# A nanobody against a Caulobacteraceae glycosyltransferase

The target was a glycosyltransferase family 8 protein from a Caulobacteraceae bacterium.

Target sequence, possibly a single domain: MKKVVVTQAFGDQWLEVLNLTRPRMESYCKRHEQDFISIEKPLAHPVQYSKLIIPHLMTTKGYDVVTFLDADVLVALDCPDISLDVEKFCAFDEGA

Starting nanobody, numbered sequentially along the chain: QVQLVESGGGLAKPGGSLRLSCVATGTLSSVNVMGWYRQAPGKDRELVAEIFGDEVLHYADSVKGRFTISRDDAKNAVYLQMSDLKSEDTAVYYCNIVDYELDDSEIVEYRYWGQGTRVTVSS

Folding the sequences together gives this model.
């Protein structure tokens, strides 16, 4: 089963946020043997539509599970594989 | 190279109807957004409608309830059914497709434009 985590950030402020959160996303992906893709330039469509379009694109590339994380999500150090229940997530919000 | 060919424009009276068609030649990926833009004289080009698969993404407020976008993937075609036409709908209508690819973990977008088809609504 091939899995990927996708996040999106563009503009200086959001890229700075992603720089703080990306190491946790990458560590999660390494622990759970998932690929990681960050979209760091504007796409043609707003984020709510990207969350529809990008998972379809990943499916055409052989991914069975796509996890889309907002750039400001801080993944817990011991977060389990949340792709086993797509309605479940383990995160520390950006407010900390 | 993808090329877009629009048809179906012309002259209509207020309250009338037109159906615009756009057919893509060449190779598209299976993941693309098809849409229509328009440009009235002296105005900027504006988005009219967009569709992804069977999901309509957007209608401009000025056309909601009067225009319907649809697509036929077997023909690589996108349509705009225009009803209850108004003089404000007078414009050149452009077909647009954004085609998505993943290349070495980078998402790449290819945007294509048609040459436009003129719609004139006058009494």
């Amino acid at each position: 089963m091939k899995k990927v985590v996708v996040t999106q950030a563009f503009g200086d402020q959001w890229l700075e946020v992603l720089n703080l959160t990306r190491p946790r996303m990458e560590s999660y992906c390494k622990r759970h043997e998932q690929d990681f893709i960050s979209i760091e330039k504007p796409l043609a469509h707003p984020v709510q539509y990207s969350k529809l379009i990008i998972p379809h694109l990943m499916t055409t590339k052989g991914y069975d599970v796509v996890t889309f994380l907002d750039a400001d999500v801080l993944v817990a150090l011991d977060c389990p594989d949340i792709s086993l229940d797509v309605e479940k997530f383990c995160a520390f919000d950006e407010g900390a | 190279q993808v090329q877009l060919v629009e048809s179906g424009g012309g002259l209509a009276k207020p309250g009338g109807s037109l159906r615009l068609s756009c057919v893509a030649t060449g190779t598209l990926s299976s993941v693309n957004v098809m849409g229509w833009y328009r440009q009235a004289p002296g105005k900027d080009r504006e988005l009219v409608a967009e569709i992804f698969g069977d999901e309509v993404l957007h209608y401009a407020d000025s056309v909601k309830g009067r225009f319907t976008i649809s697509r036929d993937d077997a023909k690589n075609a996108v349509y705009l059914q225009m009803s209850d036409l108004k003089s404000e709908d007078t414009a050149v209508y452009y077909c647009n497709i954004v085609d998505y690819e993943l290349d070495d973990s980078e998402i790449v977008e290819y945007r294509y434009w048609g040459q436009g088809t003129r719609v004139t609504v006058s009494s």

The structures and binding effects described here, however plausible, were computed rather than measured.

## CDR2 and the target's His45 region

The first mutant, Glu50Tyr, left computed binding about the same. The binder's CDR2 glutamate had hydrogen-bonded to target His45, whereas tyrosine rested against Pro46. The new packing may have offset the lost bond. The starting design remained the baseline, the best design so far.

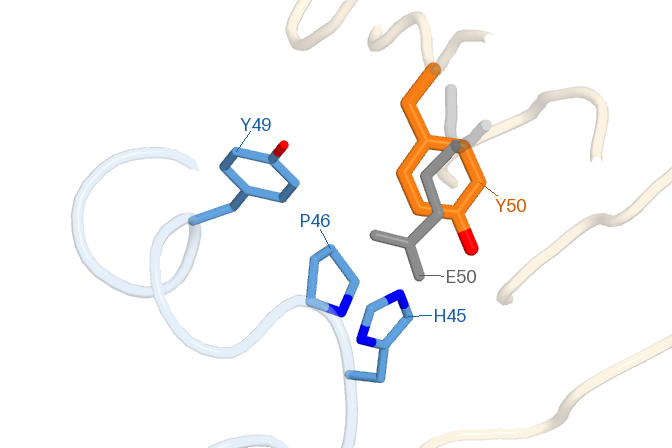
Glu50Tyr beside target His45, Pro46 and Tyr49, with the old side chain gray, the new one orange and target residues blue. The close-ups each come from a single predicted structure, whose polar contacts are dashed; some don't hold up in repeat predictions, and the text doesn't count them.

Leu57Ala, also in CDR2, made little difference to the prediction. Leucine had packed against target Tyr49 and bonded to it through the backbone, while alanine held no stable contact. The binder's Glu50 and Phe52 moved against Tyr49, perhaps compensating.

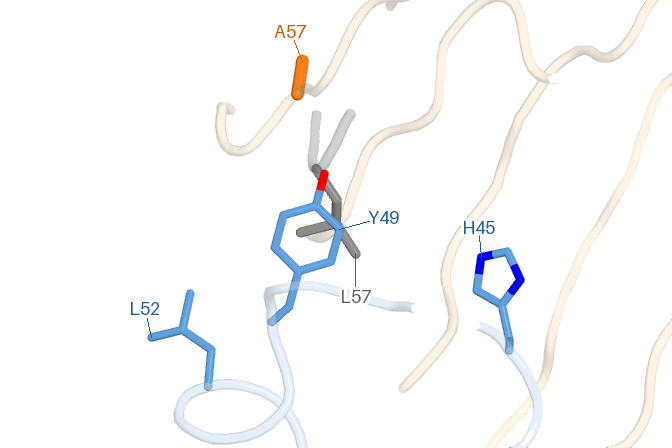
Leu57Ala with target His45, Tyr49 and Leu52.

Phe52Tyr/Tyr100Phe was predicted to strengthen binding and became the baseline. Binder Tyr52 kept the ring's contacts with target Leu52, Ile53 and His56, and added a hydrogen bond to His56. In CDR3, Phe100 lost the bond to target His45 and lay against Leu43 and Ile53. The added bond was a plausible source of the gain, but neither replacement was tested alone.

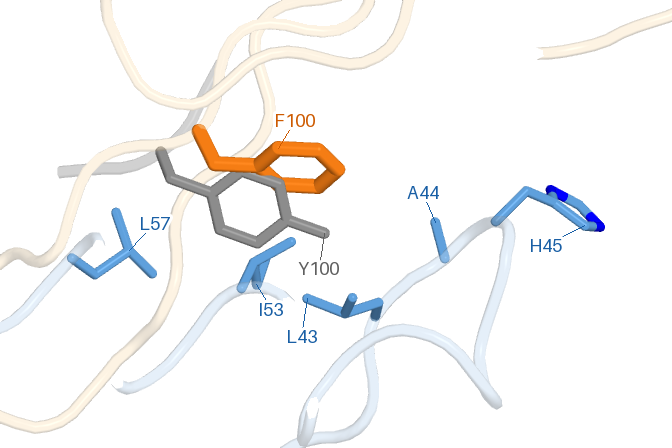
Tyr100Phe with target Leu43, Ala44, His45, Ile53 and Leu57.

## The binder's loops along the target's loop, strand and helix

With Glu109Tyr in CDR3, computed binding went down. Glutamate had packed against target Leu43 and Ala44 and bonded to the Ala44 backbone. Tyrosine retained only the packing on Ala44, and binder Ile107 lost touch with target Ile53. In this setting the ring apparently did not repay what it displaced.

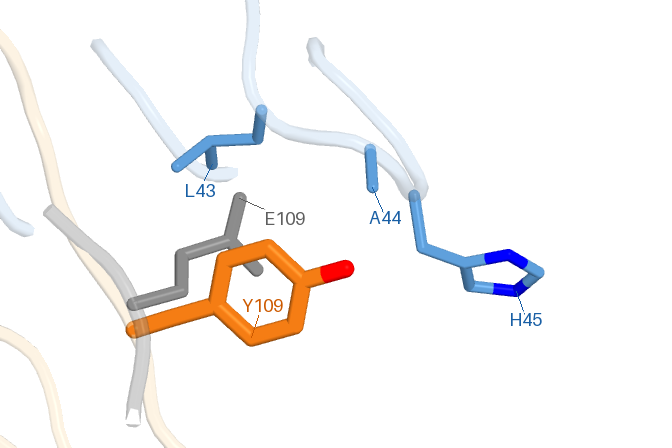
Glu109Tyr with target Leu43, Ala44 and His45.

The calculation disfavored Leu57Phe/Phe100Val/Arg111Tyr. Binder Phe57 added target Ile53 to its contacts, but Val100 left Leu43 and Ile53 for the target's Leu57, and position 111 remained peripheral. The binder's Val31 and Ile107 also withdrew from Ile53, and Glu50 lost a hydrogen bond to target Tyr49. Poorer overall packing around the target helix may have been responsible.

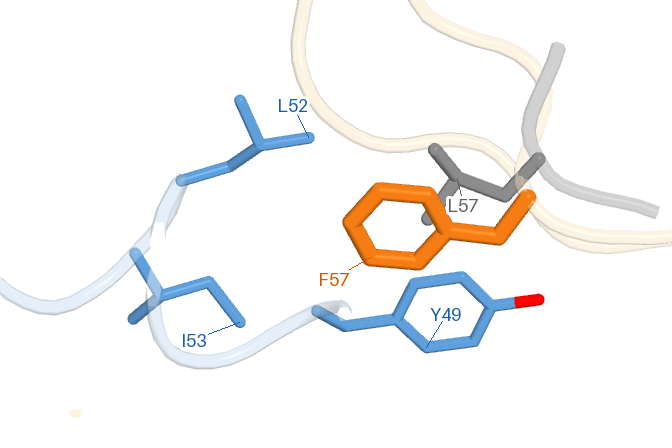
Leu57Phe with target Tyr49, Leu52 and Ile53.

Leu102Phe/Ser105Ala came out level in the prediction. Binder Phe102 kept leucine's contacts with target Met58 and Lys61 and spread onto Ile37, Ile39 and Leu57. Ala105, like serine, only grazed the target strand. The contacts did not explain why broader hydrophobic packing brought no gain.

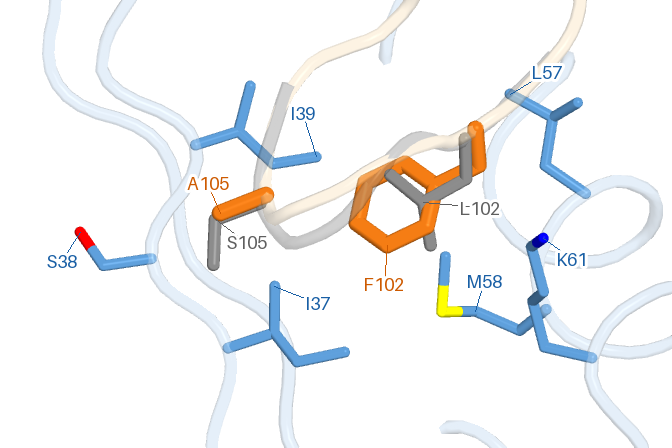
Leu102Phe/Ser105Ala with target Ile37, Ser38, Ile39, Leu57, Met58 and Lys61.

Glu50Ser was predicted to weaken binding. In this baseline the glutamate bonded to target Tyr49, whereas serine merely brushed His45. Since tyrosine had been tolerated earlier, the position probably needed reach more than negative charge.

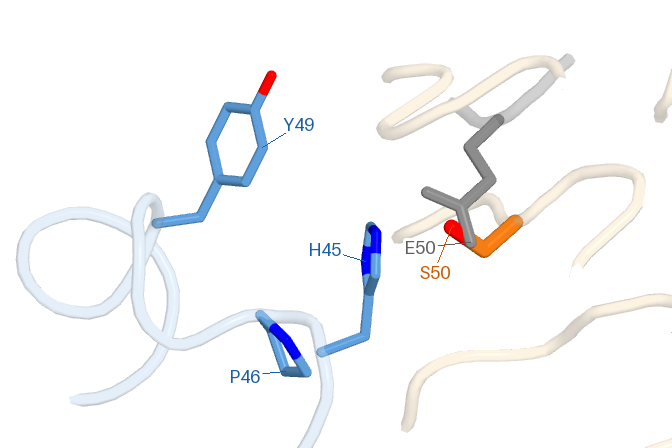
Glu50Ser with target His45, Pro46 and Tyr49.

Ile107Trp came out behind in the prediction. The CDR3 isoleucine had nestled among target Ile39, Leu43, Ile53, Ile54 and Leu57. Tryptophan kept these neighbors and reached Ser50, but binder Leu102 and Glu106 lost packing on target Lys61 and Lys41, respectively. Although Glu101 gained a salt bridge to target Lys61, the bulky indole may have disturbed the loop's fit.

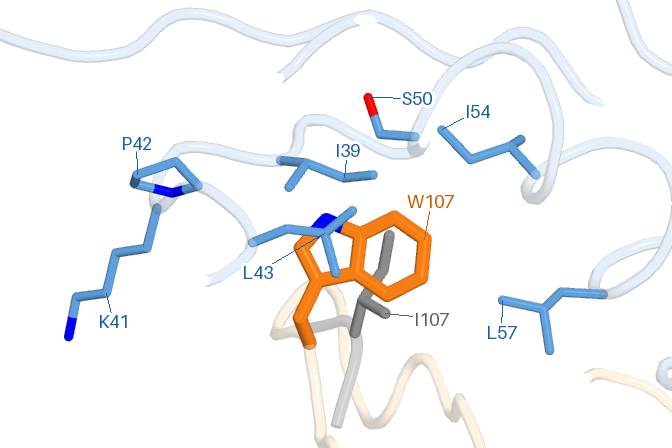
Ile107Trp with target Ile39, Leu43, Ser50, Ile54 and Leu57.

Computed binding fell sharply for Val31Leu/Phe100Val/Glu106Gln. In the baseline, CDR1's Val31 had touched target Ile53, His56 and Leu57, Phe100 had covered Leu43 and Ile53, and Glu106 had formed a salt bridge with Lys41. The mutant could not be placed reliably on the target, so its contacts were unknown. Losing both a ring and a charge was a possible cause.

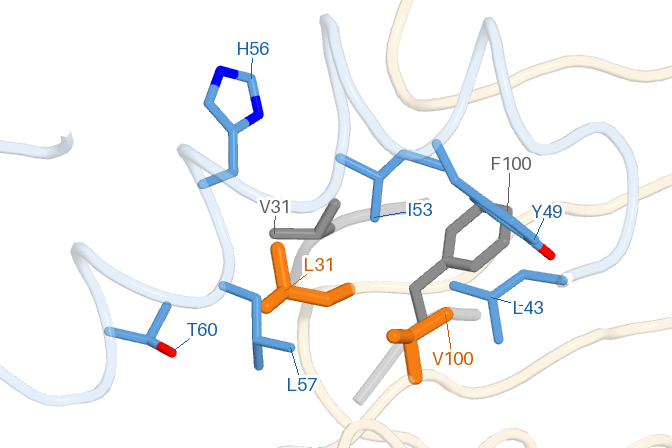
Val31Leu/Phe100Val with target Leu43, Ile53, His56 and Leu57.

## The interface rim

Leu57Asp had no appreciable effect on computed binding. The binder's leucine had lain against target Tyr49 and Leu52, while aspartate found no lasting partner. Binder Glu50, Tyr52 and Val56 gathered against Tyr49 instead. As with alanine, neighbors seemed able to cover for this side chain.

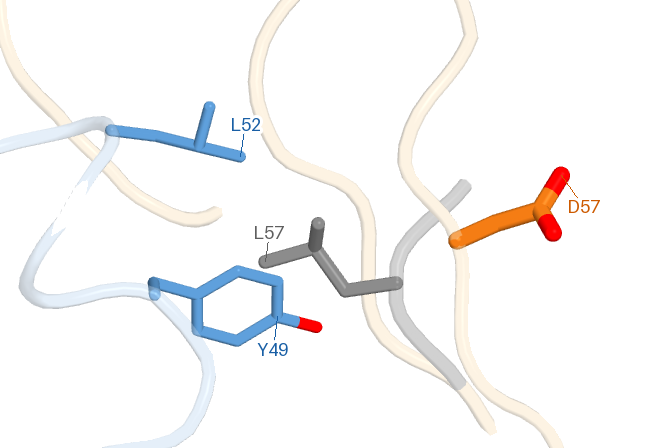
Leu57Asp with target Tyr49 and Leu52.

The calculation was indifferent to Arg111Lys. The CDR3 arginine had only skimmed target His45, and lysine skimmed Ala44. Little change was consistent with a charge-preserving replacement at the edge of the interface.

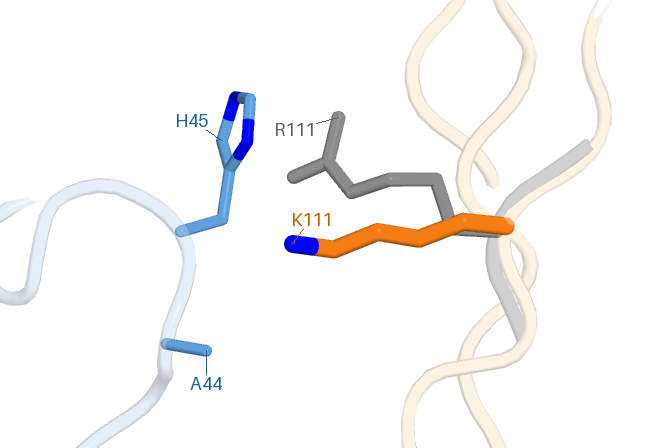
Arg111Lys with target Ala44 and His45.

## Around the target's His45 and Ile37

Val33Leu/Phe100Tyr/Ser105Leu came out ahead in the prediction and was carried forward. In CDR1, Leu33 reached target Ala44 and His45, where the shorter valine had held no stable contact in the preceding baseline. The restored Tyr100 bonded to both the backbone and side chain of His45 and packed against His45, Ile53 and Leu57 of the target. Leu105 turned a glancing approach into packing on target Asp35 and Ile37, and binder Glu101 formed a salt bridge with Lys61. All three replacements could have contributed.

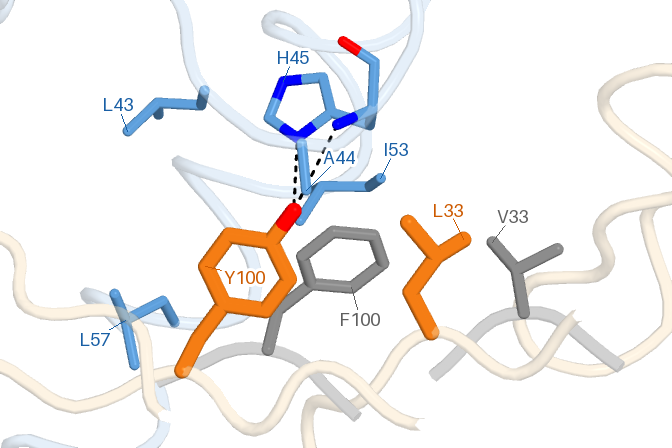
Phe100Tyr and Val33Leu with target Leu43, Ala44, His45, Ile53 and Leu57.

Leu33Arg/Tyr52Phe/Val56Ile was strongly disfavored by the calculation. Binder Arg33 traded packing on target Ala44 and His45 for a bond to the Leu43 backbone. Phe52 could not hydrogen-bond to target His56, and position 56 of the binder still hardly reached Tyr49. Tyr100, though unchanged, shifted from His45 toward Leu43. Disrupted recognition of both target histidines offered a likely explanation.

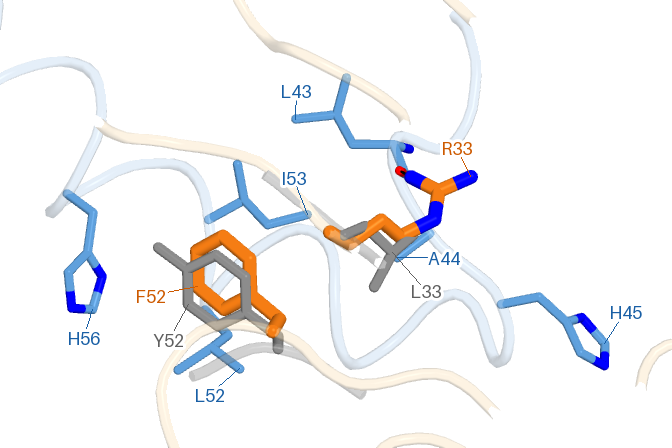
Tyr52Phe and Leu33Arg with target Leu43, Ala44, His45, Leu52, Ile53 and His56.

Leu105Asp lowered computed binding. Aspartate still touched target Ile37 but lost Asp35, and the nanobody shifted, costing Tyr100 a hydrogen bond to His45 and pulling Leu33 and Val98 off Ala44. A carboxylate probably suited this site poorly, with one hydrophobic target neighbor and another of like charge.

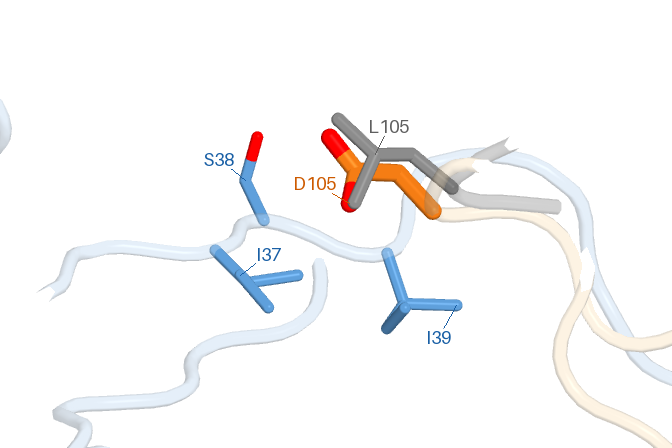
Leu105Asp with target Ile37, Ser38 and Ile39, the old binder laid onto the new pose.

Val31Glu/Tyr100Val was predicted to weaken binding. Binder Glu31 kept valine's contacts with target His56 and Leu57, but Val100 touched only Tyr49, giving up the His45 bonds and the packing on Ile53 and Leu57. Loss of the tyrosine seemed the likelier cause, although a charge beside the target's leucine could also have mattered.

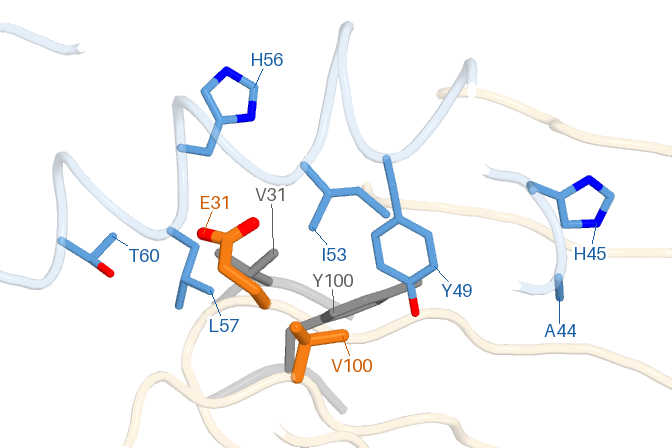
Val31Glu/Tyr100Val with target His45, Tyr49, Ile53, His56 and Leu57.

## The target's Leu43–His45 loop and neighboring helix

Glu109Tyr, tried on the current baseline, raised computed binding and was retained. The bond to the target's Ala44 backbone was again lost, and binder Leu33 left Ala44, but this time the ring packed against both Leu43 and Ala44. The intervening replacements at positions 33, 100 and 105 may have let it cover this nonpolar patch, showing how an outcome could depend on the surrounding sequence.

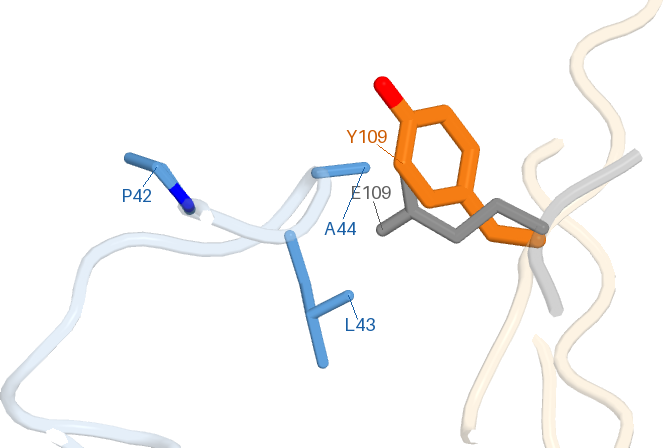
Glu109Tyr with target Pro42, Leu43 and Ala44.

Tyr100His/Tyr109Asp came out far behind in the prediction. Binder His100 bonded to the target's Leu43 backbone and packed on Leu43 and Leu57, abandoning His45 and Ile53. Asp109 only grazed Pro42 and Leu43. Replacing both tyrosines with smaller, more polar residues presumably left this surface poorly covered.

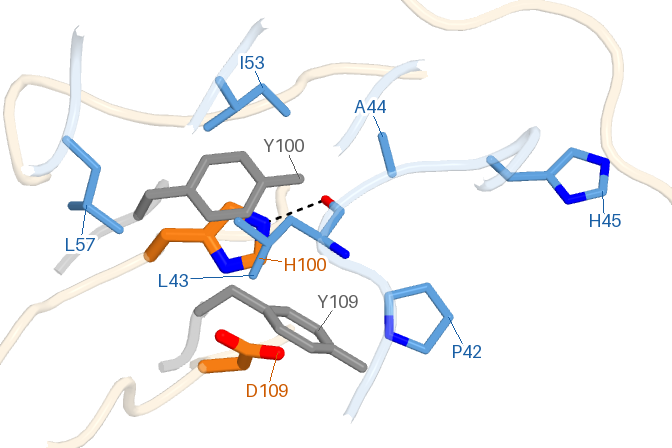
Tyr100His/Tyr109Asp with target Pro42, Leu43, Ala44, His45, Ile53 and Leu57.

For Val31Asn/Tyr52Trp/Tyr100Phe, computed binding dropped steeply. Binder Asn31 left target His56 and gained a hydrogen bond to Thr60. Trp52 packed on His56 but lost the bond to it and the contact with Leu52, while Phe100 left His45 and Ile53. The bonds to both target histidines were again missing, although Phe100 had belonged to an earlier improved mutant and could not be blamed alone.

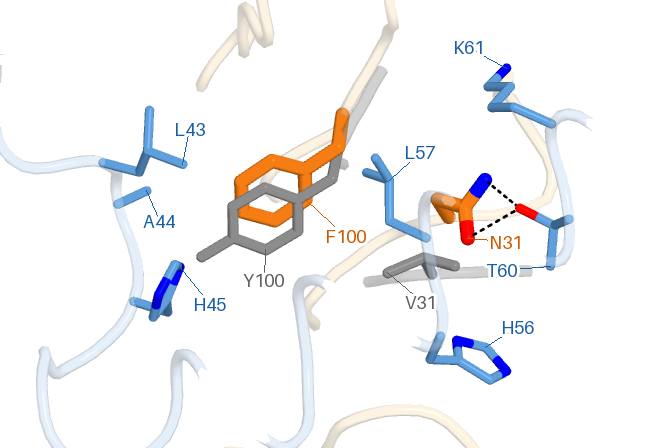
Tyr100Phe and Val31Asn with target Leu43, His45, His56, Leu57 and Thr60.

Glu55Ala left computed binding essentially unchanged. The CDR2 glutamate had scarcely reached target Tyr49 and Leu52, and alanine made no stable contact, suggesting that this side chain contributed little.

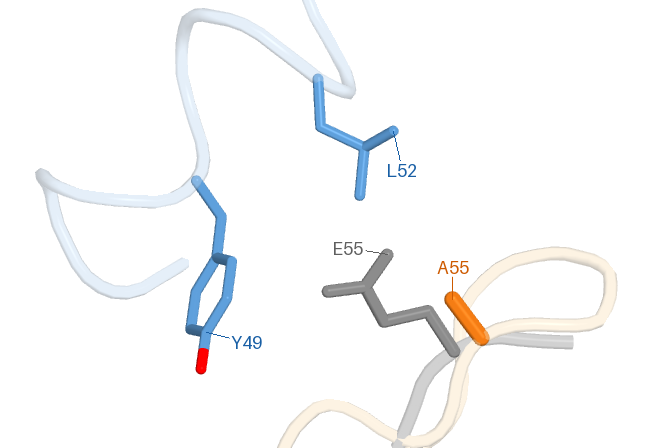
Glu55Ala with target Tyr49 and Leu52.

## The interface as a whole

The best design was Val33Leu/Phe52Tyr/Ser105Leu/Glu109Tyr, with the original Tyr100 restored. Its predicted binding was far stronger than that of the starting nanobody, and its interface was modelled with confidence.

Its sequence: QVQLVESGGGLAKPGGSLRLSCVATGTLSSVNLMGWYRQAPGKDRELVAEIYGDEVLHYADSVKGRFTISRDDAKNAVYLQMSDLKSEDTAVYYCNIVDYELDDLEIVYYRYWGQGTRVTVSS

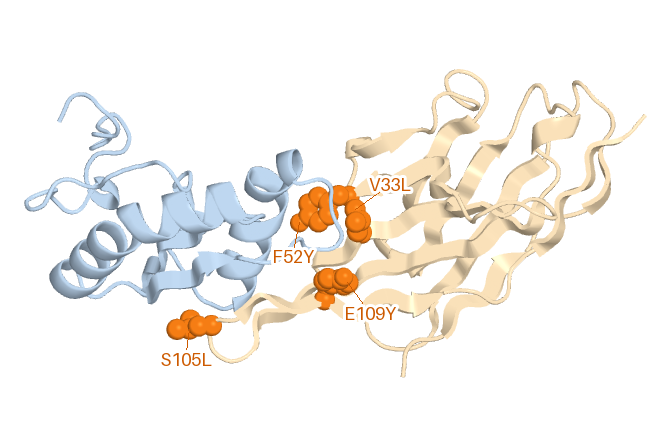
The final complex, with the target pale blue, the binder pale orange and side chains that differ from the start as orange spheres.

The predictions favored hydrophobic packing combined with hydrogen bonds to the target's histidines. Binder Tyr100 engaged His45 and Tyr52 engaged His56, each also resting on the target helix, though both positions were varied only in combined mutants. Ile107 supplied a branched aliphatic side chain among target Ile37, Ile39, Leu43, Ile54, Leu57 and Met58. Around it, the favored design placed Leu105 on the target strand, Leu33 against His45 and Val31 on the helix, with Leu102 against Met58 and Glu101 paired with Lys61. Tyr109 was favored only in the setting where it covered both Leu43 and Ala44.

Binder positions 55, 57 and 111 tolerated the single replacements tried, and position 50 accepted glutamate or tyrosine. The calculation disfavored serine at 50, tryptophan at 107 and aspartate at 105. It also disfavored every combination with valine or histidine at 100, arginine at 33 or a replacement of Val31, and those that gave up the bonds to both target histidines.